# Fitting a minibinder to a helical surface of Ycf3

Ycf3, a photosystem I assembly protein, presents a site where exposed hydrophobic side chains lie among charged and polar ones. A binder has to cover the greasy patches without stranding a charge or burying an unpaired polar group. The candidate here is a 73-residue minibinder with a helix and several strands.

Target sequence: MPRSRINGNFIDKTFTIVADILLRVIPTTSGEKEAFTYYRDGMSAQSEGNYAEALQNYYEAMRLEIDPYDRSYILYNIGLIHTSNGEHTKALEYYFRALERNPFLPQAFNNMAVICHYRGEQAIQQGDSEMAEAWFAQAAEYWKQAITLTPGNYIEAQNWLTITRRFE

Starting binder sequence: HPPPEEIIINIVLPGGSKEIPKMLIIQIVREIGEELAKEKIEMEVEEASSKEIILLVVDEEGNRARYIIRPKQ

All structures and outcomes here are computed predictions, and none comes from an experiment.

At the start, the binder's helix lies along the target from K13 to I26, while its strands touch target F10, I11, T14, F15, V18 and L22. Each variant is made from the incumbent, the best design so far, and compared with it. Replacements are always in the binder, and Ycf3 residues are labelled "target".

## 1. I8M, L24I and L36K

I8, in the first strand, grazes target Y73. In the helix, L24 rests on target V25 and I26, and L36 on target I17. The variant comes out behind in the prediction.

The binder shifts, I24 meets target P27, and neither M8 nor K36 holds a steady contact. Trading a hydrophobic contact for a charged lysine is a plausible cost, though the three effects cannot be separated.

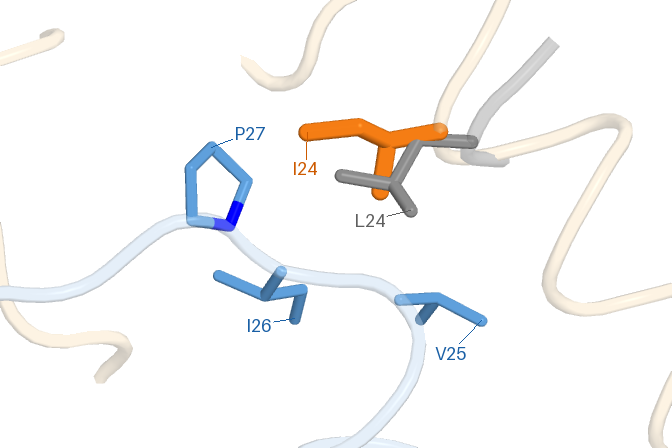
L24I near target V25, I26 and P27, with the old side chain gray, the new one orange and target residues blue. Dashes in these pictures mark polar contacts in a single prediction; the text counts only contacts that most of the models share.

## 2. P2R, I7V and E39D

Loop residue P2 lies against target P151 and G152, strand residue I7 against target I11 and F15, and helix residue E39 forms a salt bridge with target K13. Predicted binding is essentially unchanged.

V7 keeps both partners, R2 only brushes target R3, and the shorter D39 touches target K13 without pairing. That salt bridge appears dispensable.

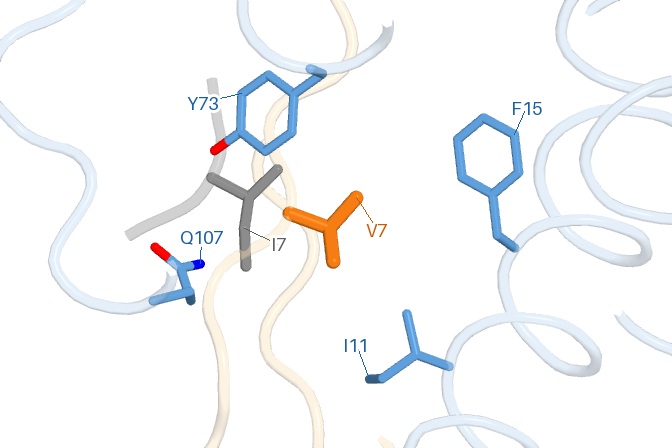
I7V with target I11, F15, Y73 and Q107.

## 3. L36F and D59K

L36 contacts target I17 from the helix, and D59 contacts target F10 from the third strand. The predicted loss is large.

No reliable binding arrangement emerges, so there are no new contacts to interpret. Crowding by the phenyl ring or the charge reversal could be responsible.

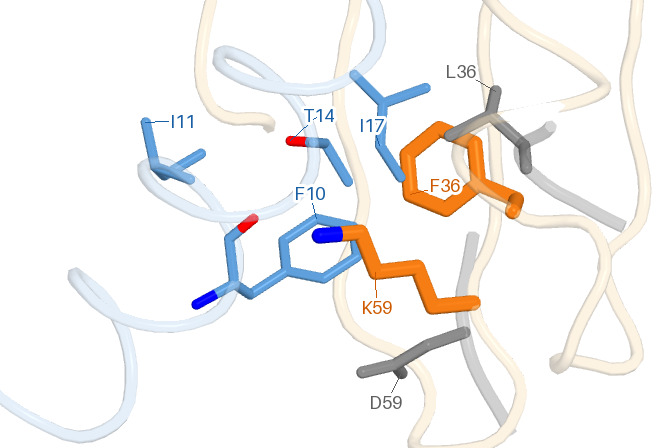
L36F and D59K laid onto the earlier design's pose, with target F10, I11, T14 and I17.

## 4. V58I

V58, in the third strand, only skims target F10. The variant draws level with the incumbent in the prediction.

I58 is just as peripheral, so its extra carbon probably finds nothing to cover.

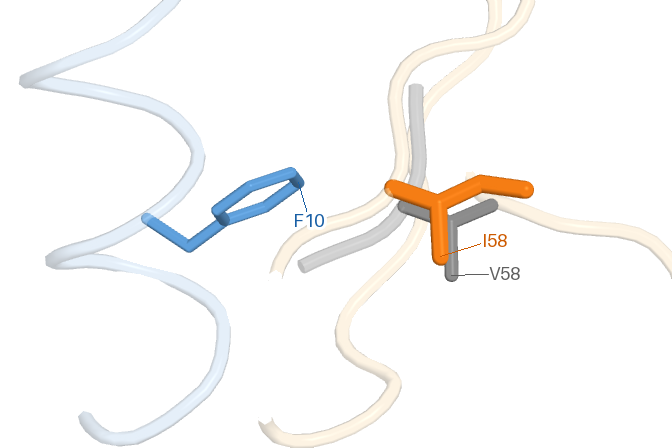
V58I beside target F10.

## 5. E5Q and Y67H

Loop residue E5 hydrogen-bonds to target Q107 and Y154. Y67, in the fourth strand, lies on target T14, F15 and V18, hydrogen-bonding to target T14 and the backbone of target I11 and F15. The prediction shows neither gain nor loss.

The binder repositions, bringing Q5 against target I11, N111 and V114, with a hydrogen bond to target N111. H67 keeps tyrosine's contacts apart from the backbone bonds. New and lost interactions may cancel.

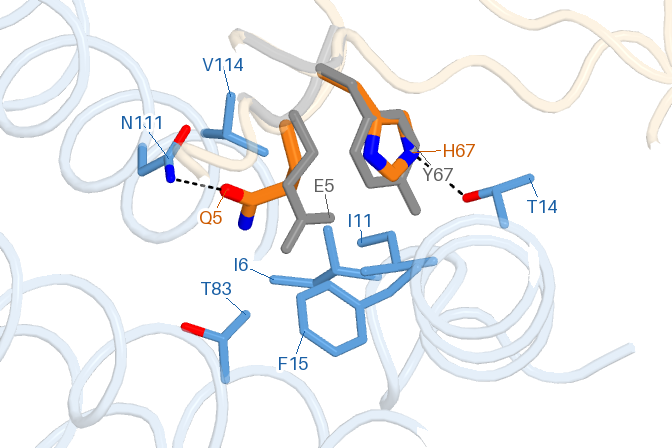
E5Q and Y67H, with the old binder laid onto the new pose, near target I11, T14, F15, N111 and V114.

## 6. P2F

P2, near the binder's N terminus, touches target P151 and G152. Expected binding stays about the same.

F2 touches the same residues, suggesting that a larger ring has little more to bury here.

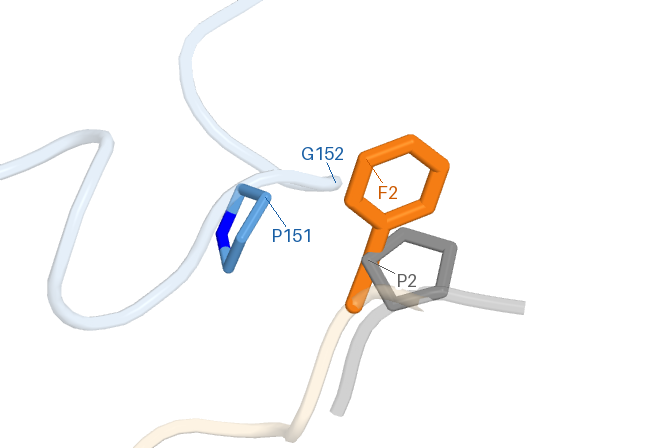
P2F beside target P151 and G152.

## 7. P4E and L24F

Loop residue P4 lightly touches target T150 and N153, while helix residue L24 covers target V25 and I26. The result is a predicted tie.

E4 remains marginal, and F24 sits on target V25 and P27, apparently exchanging one hydrophobic contact for a comparable one.

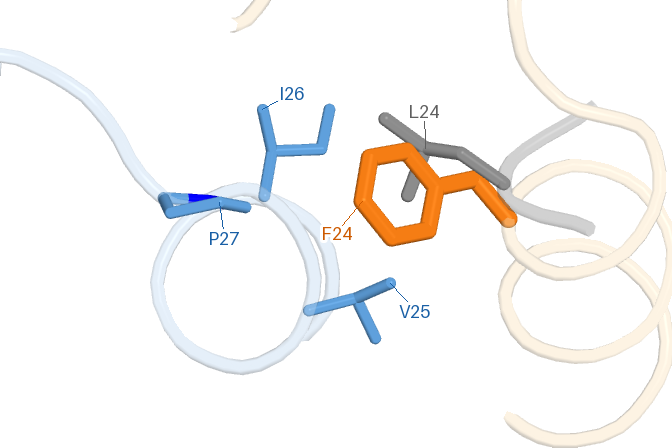
L24F with target V25, I26 and P27.

## 8. I41Y

I41, in the loop after the helix, meets target F10, K13 and T14. Predicted affinity holds steady.

Y41 reaches target I17 in place of K13, and binder E39 loses its salt bridge. As in variant 2, that pairing goes without a net penalty.

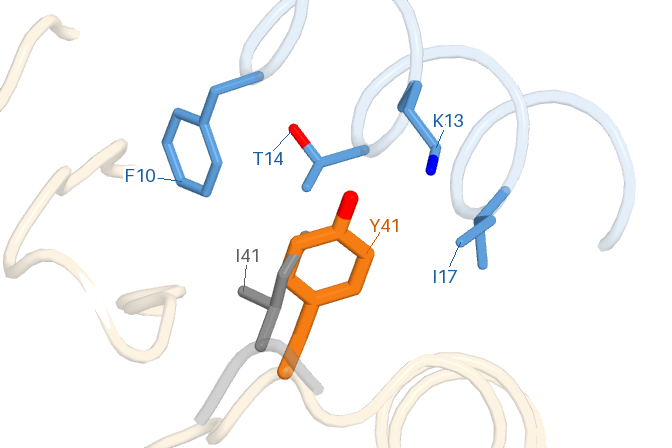
I41Y among target F10, K13, T14 and I17.

## 9. V58E

Strand residue V58 has only its glancing contact with target F10. The prediction again finds little difference.

E58 is equally remote. With isoleucine and glutamate both tolerated, this position probably lies outside the working interface.

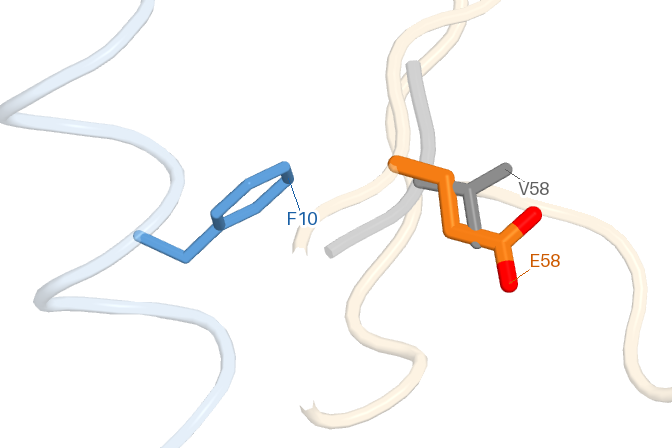
V58E next to target F10.

## 10. N10D, I28Y and N63L

N10, in the first strand, brushes target D67, Y69 and D70. Helix residue I28 contacts target L22 and I26, and N63, in the fourth strand, contacts target F10. This variant is expected to be a weaker binder.

Y28 adds target V25 and L63 adds target I6, but D10 has no stable partner. Binder V12 and P14 lose contacts, and K72 loses its salt bridge to target E65. The nearby target aspartates may repel D10, although the bulkier Y28 could also contribute.

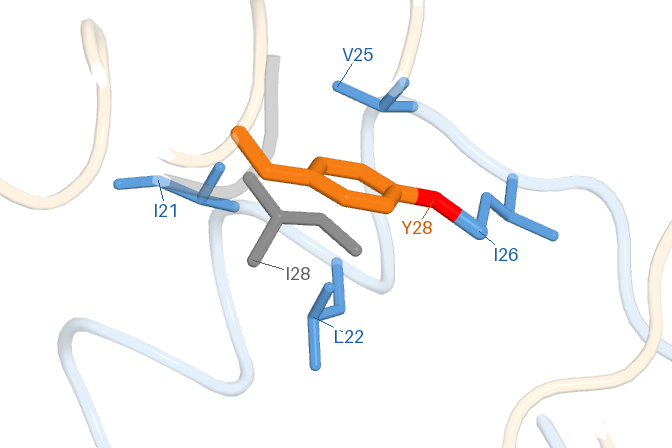
I28Y with target I21, L22, V25 and I26.

## 11. D59E

D59 sits against target F10 from the third strand. The predicted effect is negligible.

E59 preserves both contact and charge. Extra length is tolerated, which leaves open whether the charge reversal mattered in variant 3.

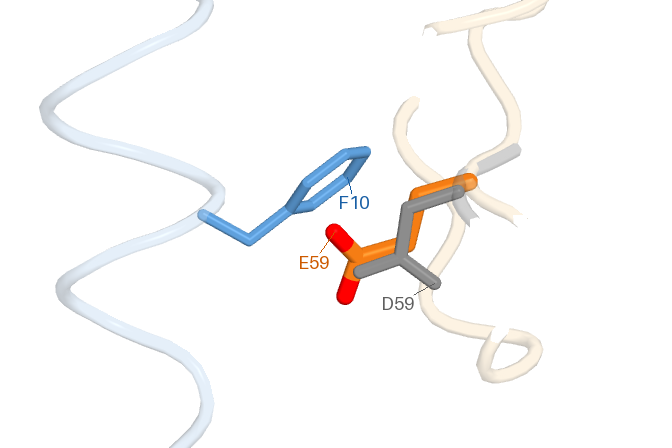
D59E beside target F10.

## 12. N10L, Q27R and R70K

N10 lies at the fringe of target D67, Y69 and D70, helix residue Q27 touches target V25, and R70, in the fourth strand, has no lasting contact. The variant comes out ahead in the prediction and becomes the incumbent, carrying all three replacements forward.

In a shifted pose, L10 nestles against target Y39 and Y73, and its backbone hydrogen-bonds to target Y39. K70 hydrogen-bonds to target Y73, while binder P2 and P3 reach target W143. R27 keeps target V25 but approaches the like-charged target R24. Leucine suits aromatic faces, so engaging the tyrosines is a likely benefit, though no replacement is tested alone.

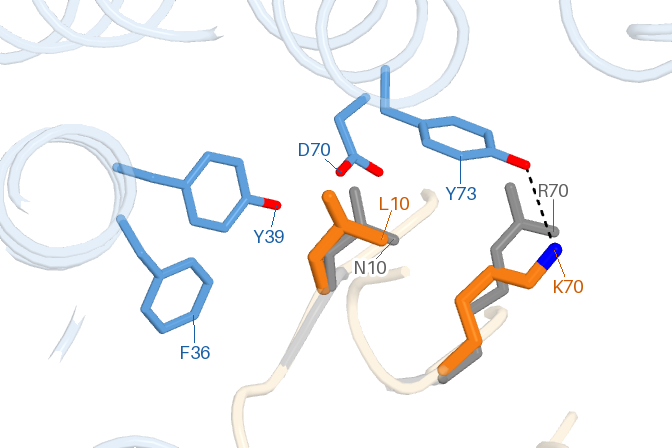
N10L and R70K, with the old binder laid onto the new pose, near target F36, Y39, D70 and Y73.

## 13. L10Q, R27K and E35I

L10 occupies the patch at target Y39 and Y73, while helix residues R27 and E35 touch target V25 and I21, respectively. The replacements are predicted to destabilize the complex.

Q10 hydrogen-bonds to target D67 and D70 instead, K27 stays on target V25, and I35 moves to target I17. The pose changes, and the N-terminal prolines leave target W143. This fits a preference for a hydrophobic residue at position 10, without proving it.

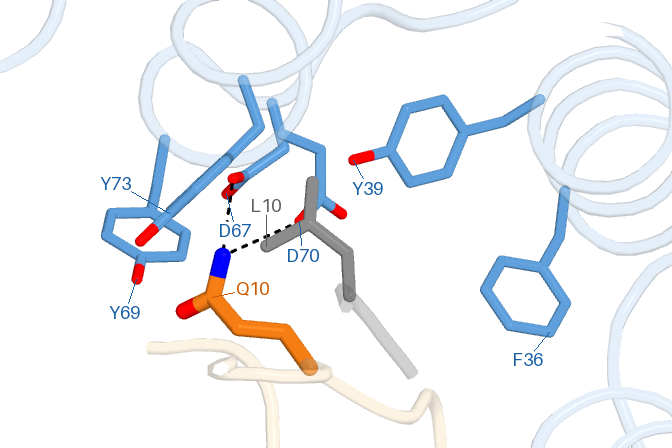
L10Q with target Y39, D67, D70 and Y73.

## 14. E6R, V58T and K72V

In the incumbent, strand residue E6 contacts target Q107, hydrogen-bonds to target N110 and Y154, and bonds through its backbone to target Y76 and N111. V58 grazes target F10. Loop residue K72 rests on target F36 and forms salt bridges with target E65 and D70, close to target K33. The outcome is a predicted loss.

The binder moves, and both R6 and V72 disengage, while T58 stays peripheral. Given the tolerance at position 58, the lost polar networks are the likelier cause.

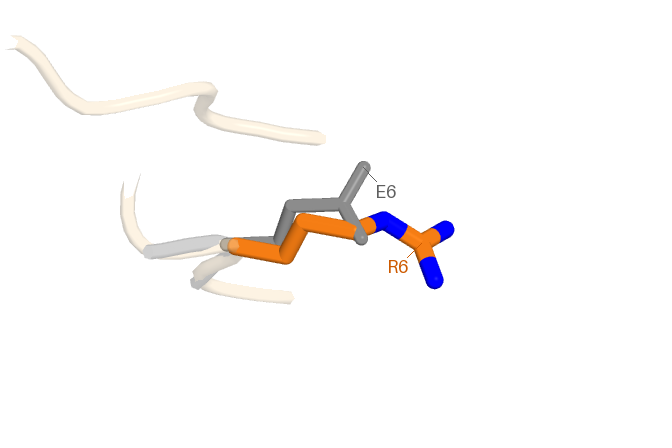
E6R with the old binder laid onto the new pose, where no target residue is close enough to be drawn.

## 15. K72R

K72, in the C-terminal loop, pairs with target E65 and D70 beside target F36 and K33. Arginine is predicted to stabilize the complex, and this variant becomes the incumbent.

R72 keeps both salt bridges and the contact with target F36. Its broad guanidinium group may fit these neighbors better, but the contacts change too little to explain the gain.

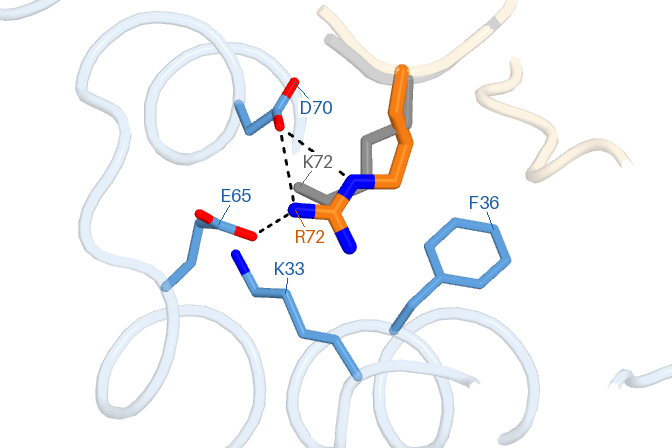
K72R among target K33, F36, E65 and D70.

## 16. E5L and Y67H

Loop residue E5 now touches only target L80. Strand residue Y67 covers target T14, F15 and V18, hydrogen-bonding to target T14 and the backbone of target F15. The variant is expected to be a much stronger binder, and both replacements pass into the new incumbent.

L5 settles among target I6, I11, T83, N111 and V114. H67 retains target T14 and V18, and binder I9 gains target V18 and A19. Leucine probably fills a largely hydrophobic recess without the cost of burying a charge. Y67H brought no gain alongside Q5, which also points toward L5, although that comparison used the starting design.

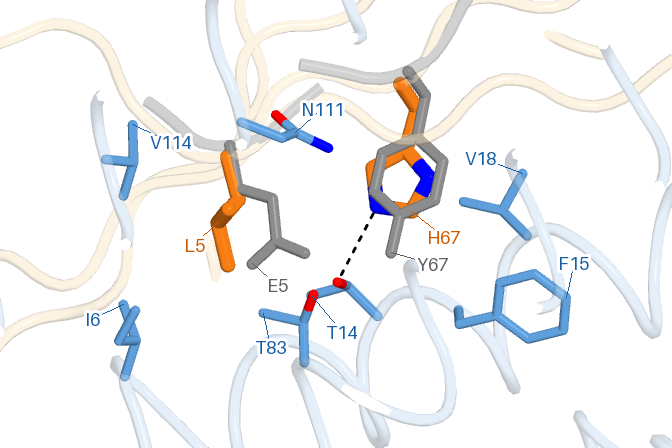
E5L and Y67H with target I6, T14, V18, T83, N111 and V114.

## 17. H1Q, E52R and H67Y

Terminal H1 skims target E156, E52 in the third strand has no steady partner, and H67 contacts target T14 and V18. Predicted binding is about equal to the incumbent's.

Q1 and R52 remain largely uninvolved. Y67 recovers target F15, while binder I9 loses target V18 and A19. Either ring seems to serve, supporting L5 as the main source of the preceding gain.

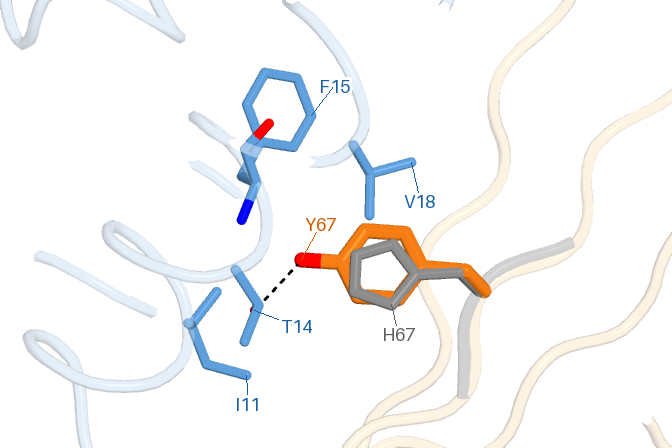
H67Y with target I11, T14, F15 and V18.

## 18. V12G

V12, in the loop after the first strand, leans on target F36. The prediction registers no real change, so the incumbent stays.

G12 makes only faint contacts, but binder L10 picks up target F36, perhaps compensating. Binder R72 loses its salt bridges, a caution against crediting those alone for arginine's advantage.

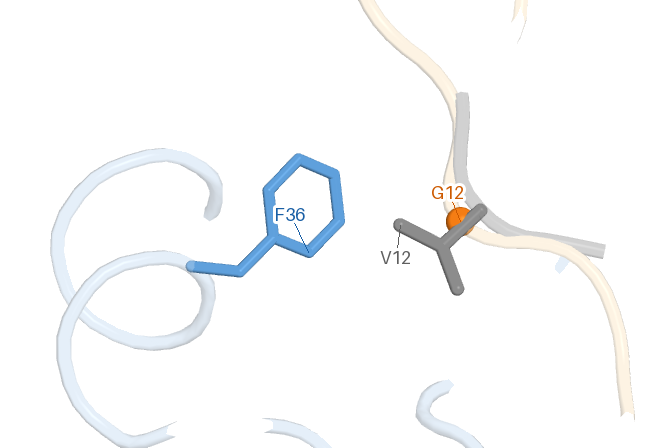
V12G beside target F36.

## The resulting design

The best design is variant 16, which carries E5L, N10L, Q27R, Y67H, R70K and K72R. It comes out far ahead of the start in the prediction, with a confidently modelled interface.

Final binder sequence: HPPPLEIIILIVLPGGSKEIPKMLIIRIVREIGEELAKEKIEMEVEEASSKEIILLVVDEEGNRARHIIKPRQ

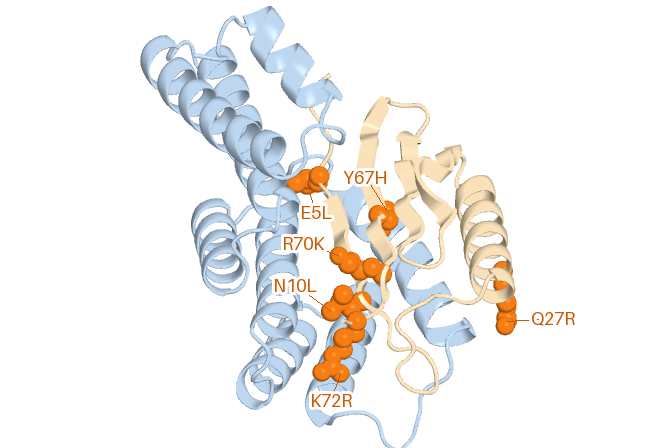
The final complex, with the target pale blue, the binder pale orange and side chains that differ from the start as orange spheres.

## What this target wants

The predictions favor hydrophobic side chains at binder position 5, facing target I6, I11 and V114, and position 10, facing target Y39 and Y73. Leucine serves at both, though it always arrived with other replacements. Binder I7, I9, I28, I32, L36 and I69 cover the greasy stretch from target I11 to L22.

Among polar contacts, the favored designs keep E6 hydrogen-bonded to target N110 and Y154, K70 to target Y73, and histidine or tyrosine at 67 to target T14. At position 72, near target F36, E65 and D70, arginine is preferred to lysine, the only gain traced to a lone replacement.

The tested changes at positions 2, 12, 41 and 58 offer little on their own. The predictions argue against lysine at 36, aspartate or glutamine at 10, arginine at 6 and valine at 72, each seen only in a combination, and most strongly against L36F together with D59K.